Substitutions in a minibinder against an OmpA-like domain

The target is an OmpA-like domain-containing protein from Alphaproteobacteria: MGRHAWPIIIAMCVALAACLDNQQALQSSDPIYTMVFFATDSVTLNKRAQDQLTNTVKEPTPPIRAALQPNSKAKICVTGHTDKVGPETINKEVAQRRADAVAKYLVGLGVPEQRIVTASLGSSKPLVVTGPGVPEISNRRVEVVFGC

The starting design is a 93-residue minibinder: EESEEELEKRALKLIDEAIEEAKKKGDKDGVEVLKAVKENRKDADKLREILDEKNKKDPKGESKESAAAIIKFIPMLYGDMGAITVRMPKDAQ

The two are predicted to dock like this:
């Protein structure tokens, strides 16, 4: 995707090609996930997570920079997840609190709150499939998608 | 609960399987990134540098399997990894 593409897209055409290039870039970009990981039952962003989120927003790669432009209509989806330890009602609540913590941090970095959409999937969409009751660090996460 | 040694063993098995799968598919970019992650697995700051470099470049040739393995592998070793940013193909969920 875009492996050879820069001379084609940018140098070439007038108003019409700019419109097509913009649409092609949006359709052809693979999503960028920022995944924030949590200890069991934690909803706290540790210092490393904060620093990495700050770097992502303040020194963004080009696709994230495009999504963060003030005139962009792109949403930023912040979805919370848990592993399969404990009751699902608690997992849904913990996942939402994780998403809210990340969303609050992003707002503090200058991301407009109206562009952020939070959700909780509890343990229903694991990154690593496990049986019930199995702790799994990779599943205790928030997924942030810039341009959902 | 898995011990650190058990987590490392499972993580190494995961990354080795992903490297072999990437080789079978001719995913040269995936093989390169996966090997770098494996070789630097005990240095969290170096792993972050590898991921940052990957994300700054356009990772056009990287398969969804390679991206998924990276996302699964690193937290297994570093519960305090904080956050990881990875470009994933749309079918990698």
């Amino acid at each position: 995707m875009g492996r050879h593409a820069w001379p084609i897209i940018i140098a070439m055409c007038v108003a019409l090609a700019a419109c097509l290039d913009n649409q092609q870039a949006l359709q052809s970009s693979d999503p960028i996930y920022t995944m924030v990981f949590f200890a069991t039952d934690s909803v706290t962003l540790n210092k490393r997570a904060q620093d990495q989120l700050t770097n992502t927003v303040k020194e963004p790669t080009p696709p994230i920079r495009a999504a963060l432009q003030p005139n962009s209509k792109a949403k930023i989806c912040v979805t919370g997840h848990t592993d399969k330890v404990g009751p699902e009602t608690i997992n849904k609540e913990v996942a939402q609190r994780r998403a809210d913590a990340v969303a609050k941090y992003l707002v503090g970095l200058g991301v407009p709150e109206q562009r952020i959409v939070t959700a909780s999937l509890g343990s229903s969409k694991p990154l690593v499939v496990t049986g019930p009751g199995v702790p799994e660090i990779s599943n205790r996460r928030v997924e942030v998608v810039f341009g959902c | 609960e898995e011990s650190e040694e058990e987590l490392e063993k499972r993580a190494l098995k995961l990354i080795d399987e992903a490297i072999e799968e990437a080789k079978k598919k001719g995913d040269k970019d995936g093989v390169e990134v996966l090997k770098a992650v494996k070789e630097n697995r005990k240095d969290a700051d170096k792993l972050r540098e590898i991921l940052d470099e990957k994300n700054k470049k356009d990772p056009k040739g990287e398969s969804k399997e390679s991206a998924a393995a990276i996302i699964k592998f690193i937290p297994m070793l570093y519960g305090d990894m904080g956050a990881i940013t990875v470009r994933m193909p749309k079918d990698a969920q």

The site centres on the target strand from Ile32 to Phe37, which pairs with binder residues 84 to 87. The binder's fourth helix meets target Leu127, Val128, Ile137 and Ser138, while its third helix faces target Arg48 and Gln52. All structures and effects on binding here are predicted, not measured. Each trial modifies the parent sequence, the best design so far, and only substitutions that score above it are kept.

Problem 1. Binder Glu1 grazes target Pro135, and binder Val86 pairs its backbone with target Tyr33. What does E1Y + V86E do?

Solution. It scores far below the parent sequence, and no reliable binding pose emerges. A charge in the pairing strand is a plausible cause, but neither substitution is tested alone.

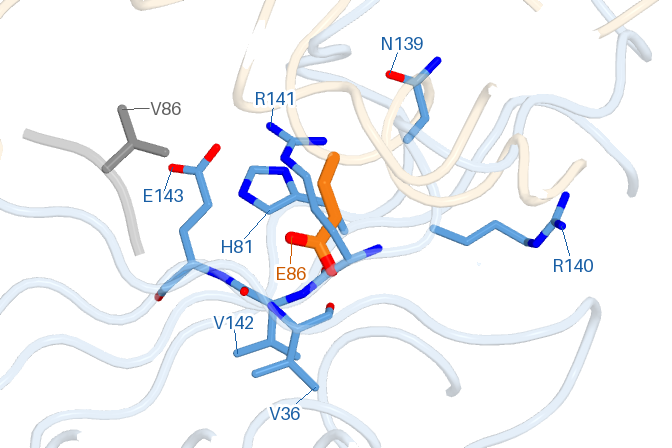
V86E overlaid on the earlier pose, with the old side chain gray, the new one orange and target residues, including Val36 and Arg141, blue. Here and below, any dashes link polar atoms that lie close in one sampled model; the description keeps to bonds found in a majority of the models.

Problem 2. Binder Asp58 lies in a loop without lasting target contact. How does D58N fare?

Solution. It scores about level with the parent sequence. Asn58 also finds no partner, so the charge seems unimportant, although binder Asp52 and Lys56 now reach target Thr61 and Pro62.

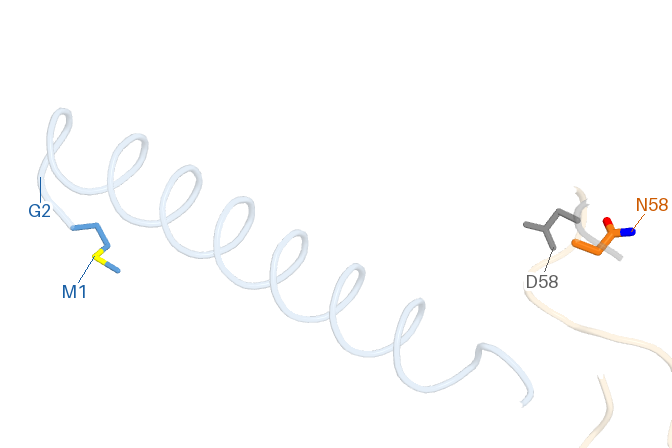
D58N, with target Met1 and Gly2.

Problem 3. The binder's terminal Gln93 only brushes target Tyr33. What follows from Q93V?

Solution. The variant scores above the parent sequence and replaces it. Val93 rests against target Tyr33 and Met35, whose aromatic ring and thioether probably suit a compact hydrophobic group better than a polar amide.

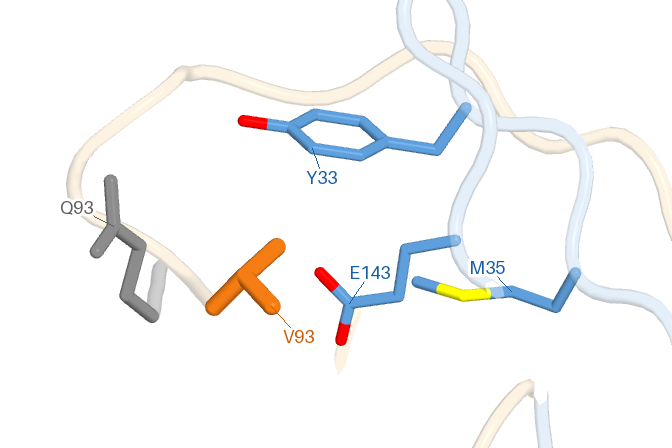
Q93V, with target Tyr33, Met35 and Glu143.

Problem 4. Binder Glu62 is a loop residue with no regular target partner. Does E62L matter?

Solution. The result is essentially a tie. Leu62 finds no target surface to cover, and new contacts elsewhere, including a backbone hydrogen bond between binder Pro59 and target Asp30, bring no net benefit.

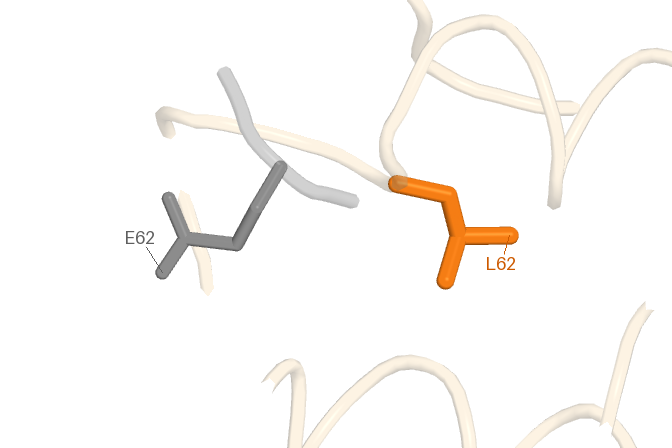
E62L, with the old binder overlaid on the new pose and no target residue nearby.

Problem 5. Ile71, in the binder's fourth helix, lies against target Met35 and Leu127. What happens with I71M?

Solution. This trial scores below the parent sequence. Met71 touches the same residues, so the contacts do not explain the drop. Branched isoleucine may fit more snugly, or flexible methionine may cost more to hold still.

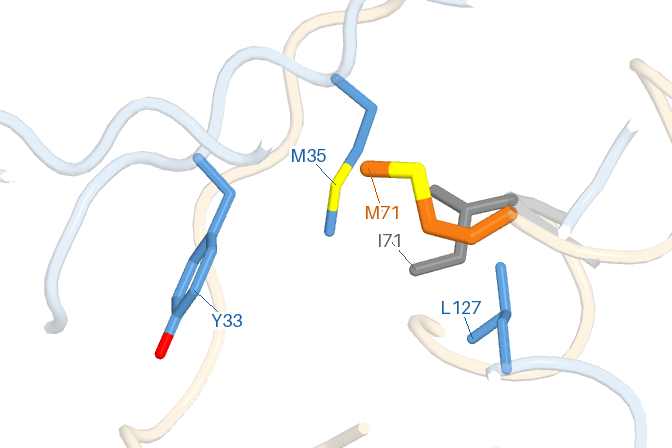
I71M, with target Tyr33, Met35 and Leu127.

Problem 6. Neither Asp16 in the binder's first helix nor Ser66 in its fourth consistently touches the target. What comes of D16E + S66T?

Solution. The pair scores above the parent sequence, and both are kept. Neither new residue engages the target, but the binder's third helix gains contacts: Ala44 with target Arg48, and binder Arg48 and Asp52 with target Gln52. The helices may settle differently, though the credit cannot be assigned to either substitution.

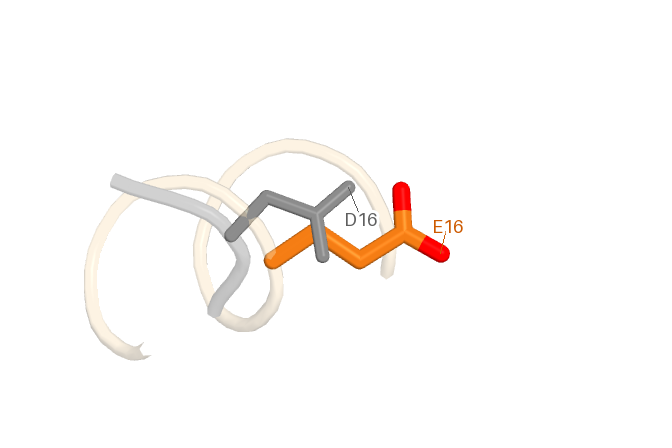
D16E, with no target residue close enough to show.

Problem 7. The binder's Arg48, in its third helix, leans on target Gln52. How does R48T compare?

Solution. It scores below the parent sequence. Thr48 touches and even hydrogen-bonds to target Gln52, but binder Asp52 loses its bond to that residue, and target Arg48 loses its contact with binder Ala44 and salt bridge with binder Asp80. These losses probably outweigh the local gain.

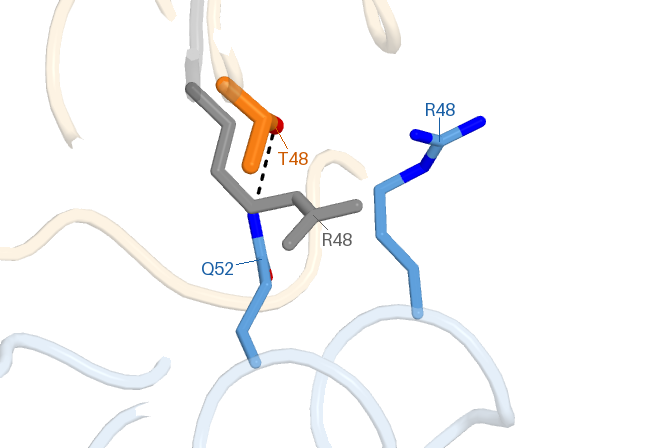
Binder R48T, with target Arg48 and Gln52.

Problem 8. Lys72, in the binder's fourth helix, lies across target Leu127 and Val128 and has a backbone hydrogen bond with target Ser138. What is the effect of K72Y?

Solution. The design scores far below the parent sequence. Of those partners, Tyr72 retains only Val128. A rigid ring may be unable to follow the surface as lysine's slender chain does, and it also removes a positive charge.

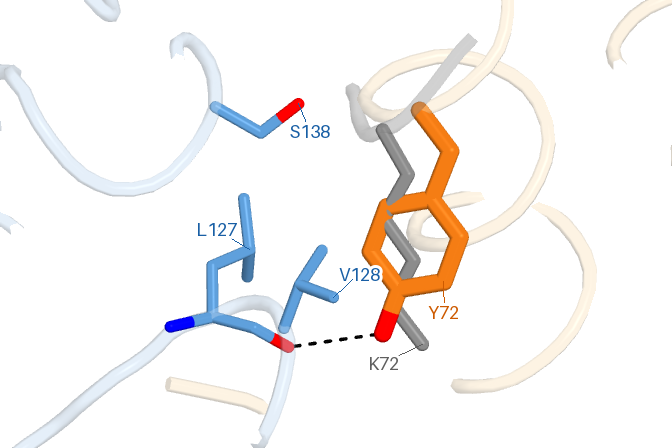
K72Y, with target Leu127, Val128 and Ser138.

Problem 9. Binder Val93 currently rests on target Tyr33. What does the reversal V93Q do?

Solution. Restoring glutamine scores below the parent sequence. Gln93 holds no stable contact, and binder Asp52 loses its hydrogen bonds to target Gln52 and Asn55. Together with trial 3, this suggests a preference for a nonpolar terminal side chain.

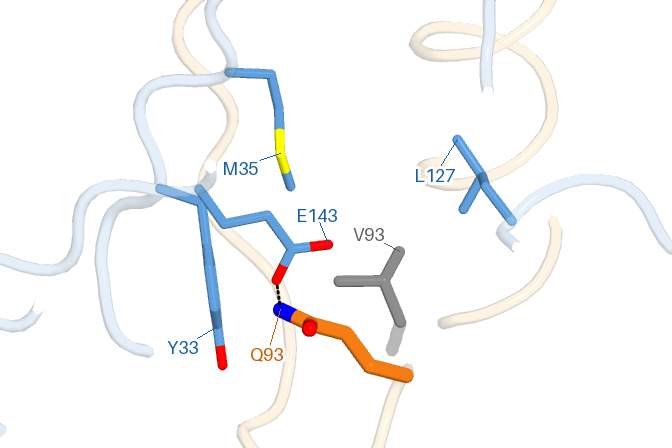
V93Q, with target Tyr33, Met35, Leu127 and Glu143.

Problem 10. Thr85, in the binder's strand, hydrogen-bonds to target Thr34 and Gln52. How does T85I turn out?

Solution. Isoleucine scores below threonine. It touches target Thr56 but cannot make either hydrogen bond, and some third-helix contacts disappear too. Both residues are beta-branched and suit strands, so the missing hydroxyl is the likely cause.

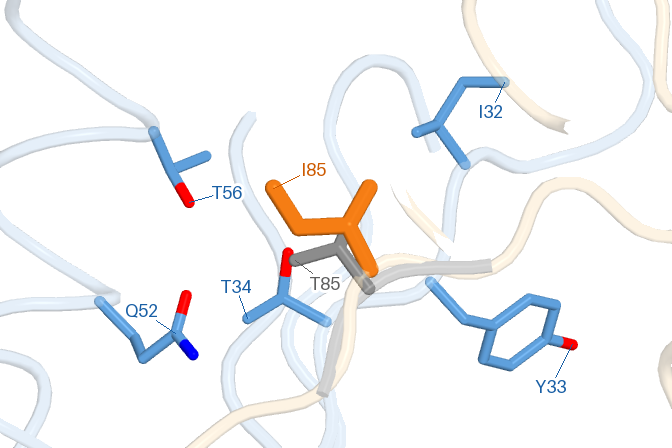
T85I, with target Thr34, Gln52 and Thr56 among the residues shown.

Problem 11. Ala44, in the binder's third helix, touches target Arg48. What happens with A44P?

Solution. The variant scores on a par with the parent sequence. Pro44 keeps the same contact. Proline often disrupts helices, but this position probably lies early enough in the helix to tolerate it.

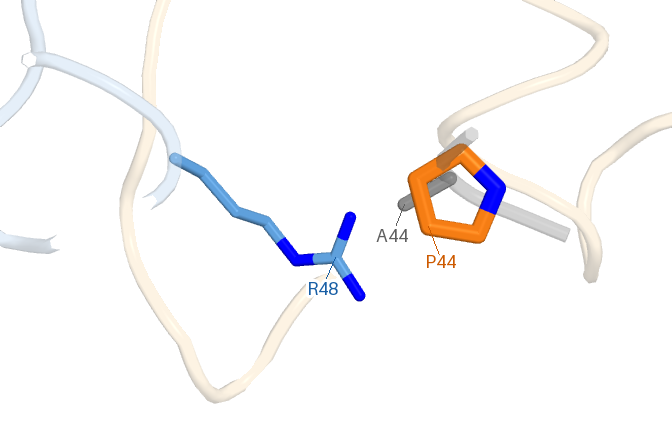
A44P, with target Arg48.

Problem 12. Further along that helix, binder Asp52 hydrogen-bonds to target Gln52 and Asn55. What does D52K bring?

Solution. The charge reversal scores below the parent sequence. Lys52 finds no lasting partner, and binder Thr85 also loses its bond to target Gln52. A short carboxylate can accept hydrogen bonds from these amides while lysine's ammonium group cannot, which may explain the difference.

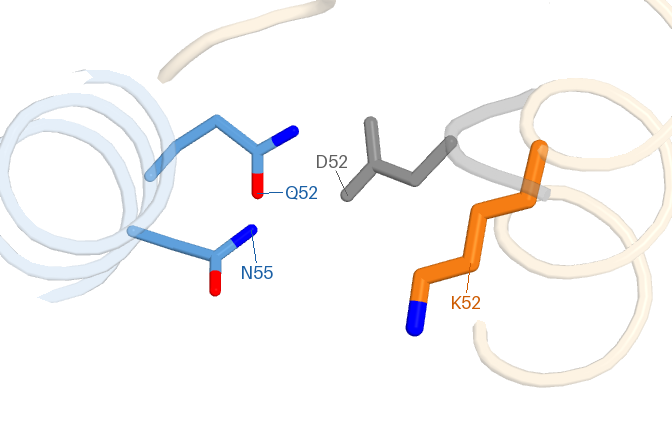
D52K, with target Gln52 and Asn55.

Problem 13. Pro75, in the binder's fourth helix, sits against target Phe37, Ile137 and Ser138. How does P75N fare?

Solution. It scores above the parent sequence and is carried forward. Asn75 leaves target Phe37, stays on Ile137 and hydrogen-bonds to Ser138. Binder Ala68 now reaches target Leu127, and binder Lys72 takes over from Arg10 as the salt-bridge partner of target Glu136. Replacing proline's ring with a polar side chain may let the helix seat better, despite some lost third-helix contacts.

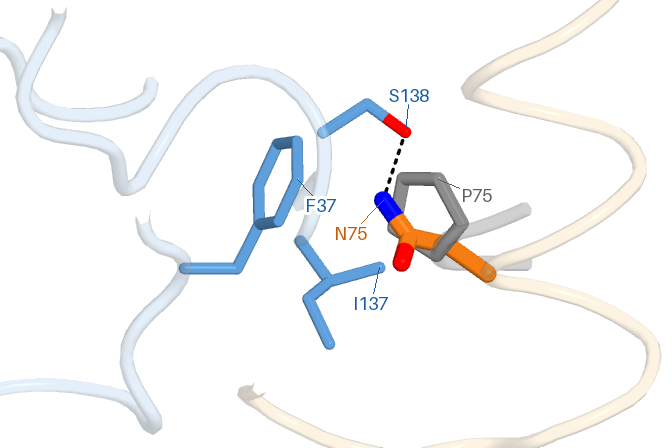
P75N, with target Phe37, Ile137 and Ser138.

Problem 14. Binder Lys72 touches target Val128 and pairs with Glu136. In the strand, binder Arg87 lies on target Asp30 and Ile32 and hydrogen-bonds to the Asp30 backbone. What does K72D + R87W do?

Solution. Together they score far below the parent sequence. Asp72 still touches target Val128 but puts a negative charge beside Glu136. Trp87 covers target Asp30, Ile32 and Pro63 without the hydrogen bond. Each substitution removes a positive charge near an acidic target residue, so either or both could be responsible.

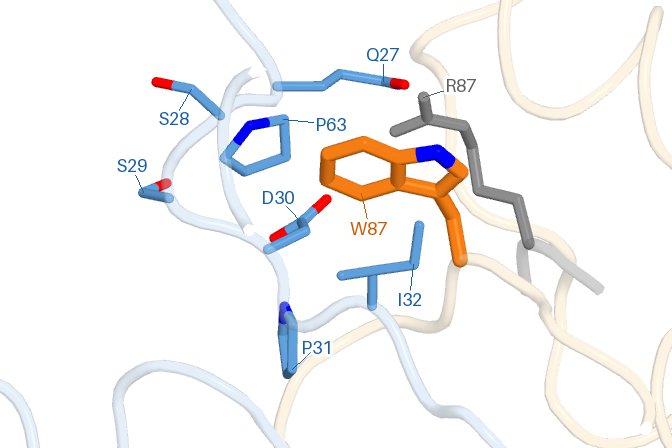
R87W, with target residues including Asp30, Ile32 and Pro63.

Problem 15. Val37, in the binder's second helix, makes no sustained target contact. What results from V37I?

Solution. The variant scores above the parent sequence and takes its place. Ile37 also stays off the target. Binder Arg48 gains a hydrogen bond to target Gln52 and binder Gly61 one to target Asp30, while binder Gly82 and Ala83 lose contacts. The extra carbon may adjust packing within the binder, but the contacts do not establish a cause.

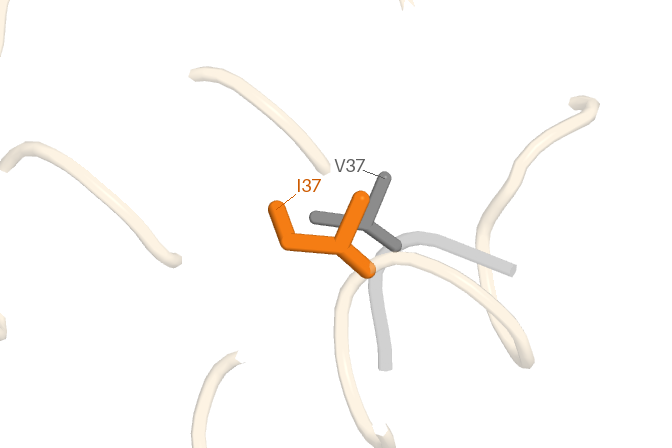
V37I, with no target residue in range.

Problem 16. In a binder loop, Lys60 touches target Ser28 and hydrogen-bonds to its backbone. How does K60Y compare?

Solution. Tyrosine scores below lysine. It merely skims target Asp30, and neighbouring binder Gly61 loses its bond to that residue. Lysine's flexible reach to the target backbone probably helps hold this loop in place.

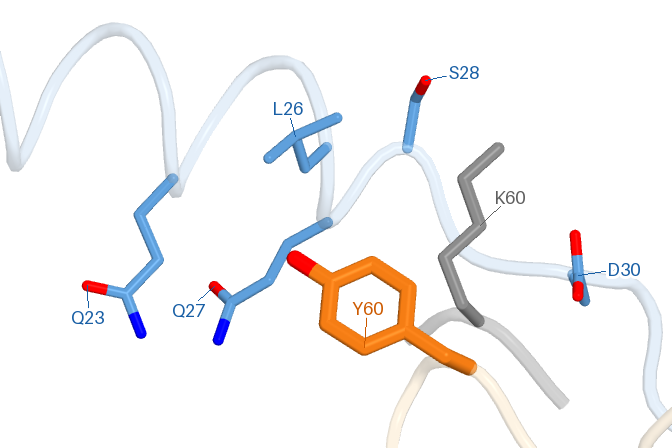
K60Y, with target residues including Gln27, Ser28 and Asp30.

Problem 17. Pro89, just past the binder's strand, rests against target Asp30. What follows from P89L?

Solution. This trial scores far below the parent sequence, with no dependable placement on the target and so no new contacts to interpret. Proline may fix the backbone so that the strand and tail line up with their partners.

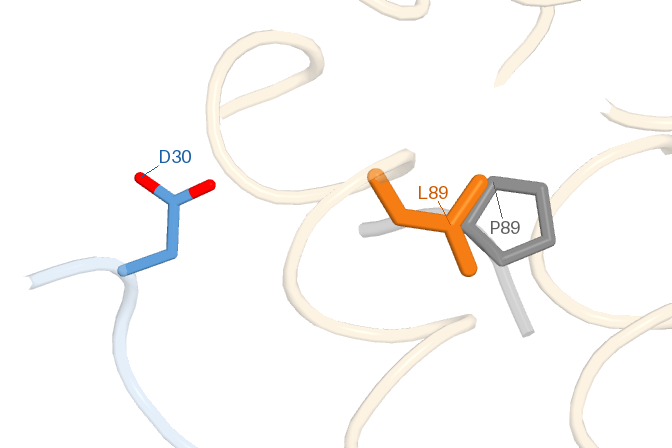
P89L, with target Asp30.

Problem 18. Thr66, in the binder's fourth helix, has no persistent target partner. What does T66A do?

Solution. It scores about the same as the parent sequence, so threonine stays. Ala66 is likewise off the interface, and binder Gly61 loses its bond to target Asp30 at no evident cost. Threonine appears dispensable in this background, though that does not prove that D16E caused the gain in trial 6.

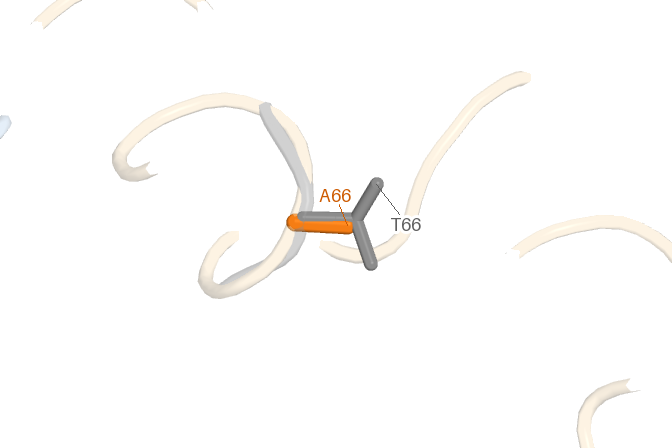
T66A, with no target residue near enough to draw.

The best design carries D16E + V37I + S66T + P75N + Q93V and scores far above the starting design, with a confidently predicted interface. Its sequence is: EESEEELEKRALKLIEEAIEEAKKKGDKDGVEVLKAIKENRKDADKLREILDEKNKKDPKGESKETAAAIIKFINMLYGDMGAITVRMPKDAV

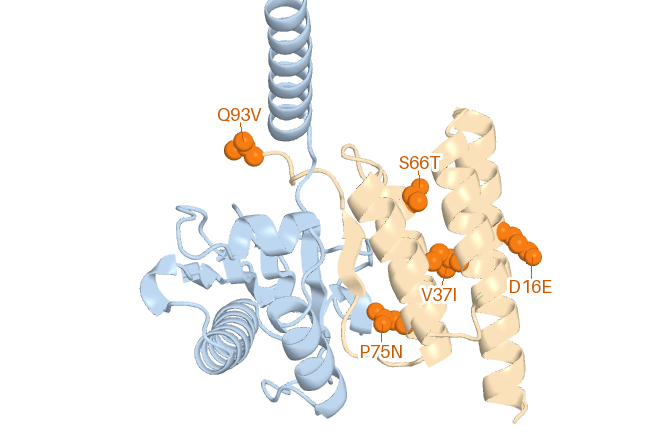
The final complex, with the target pale blue, the binder pale orange and side chains that differ from the start as orange spheres.

The predictions favor a binder whose strand pairs with target Met35 and Tyr33 through the backbones of binder Ile84 and Val86. Along this stretch they prefer a hydroxyl at binder position 85 for target Thr34, proline at 89 and a small hydrophobic residue at 93. Binder Val86 and Arg87 are prudent to keep, although each is changed only alongside another substitution.

On the binder's fourth helix, predicted binding is best with isoleucine at 71 against target Met35 and Leu127, lysine at 72 for target Val128 and Glu136, and asparagine at 75 for target Ser138. At the polar edges, the predictions favor binder Arg48 and Asp52 on the third helix and Lys60 beside target Ser28. Conservative changes away from the interface, such as isoleucine at 37, can also help.

The models argue against tyrosine in place of binder Lys60 or Lys72, threonine at 48, lysine at 52, methionine at 71, isoleucine at 85 and leucine at 89. Less certainly, they also argue against an acidic residue at 72 or 86 and tryptophan at 87.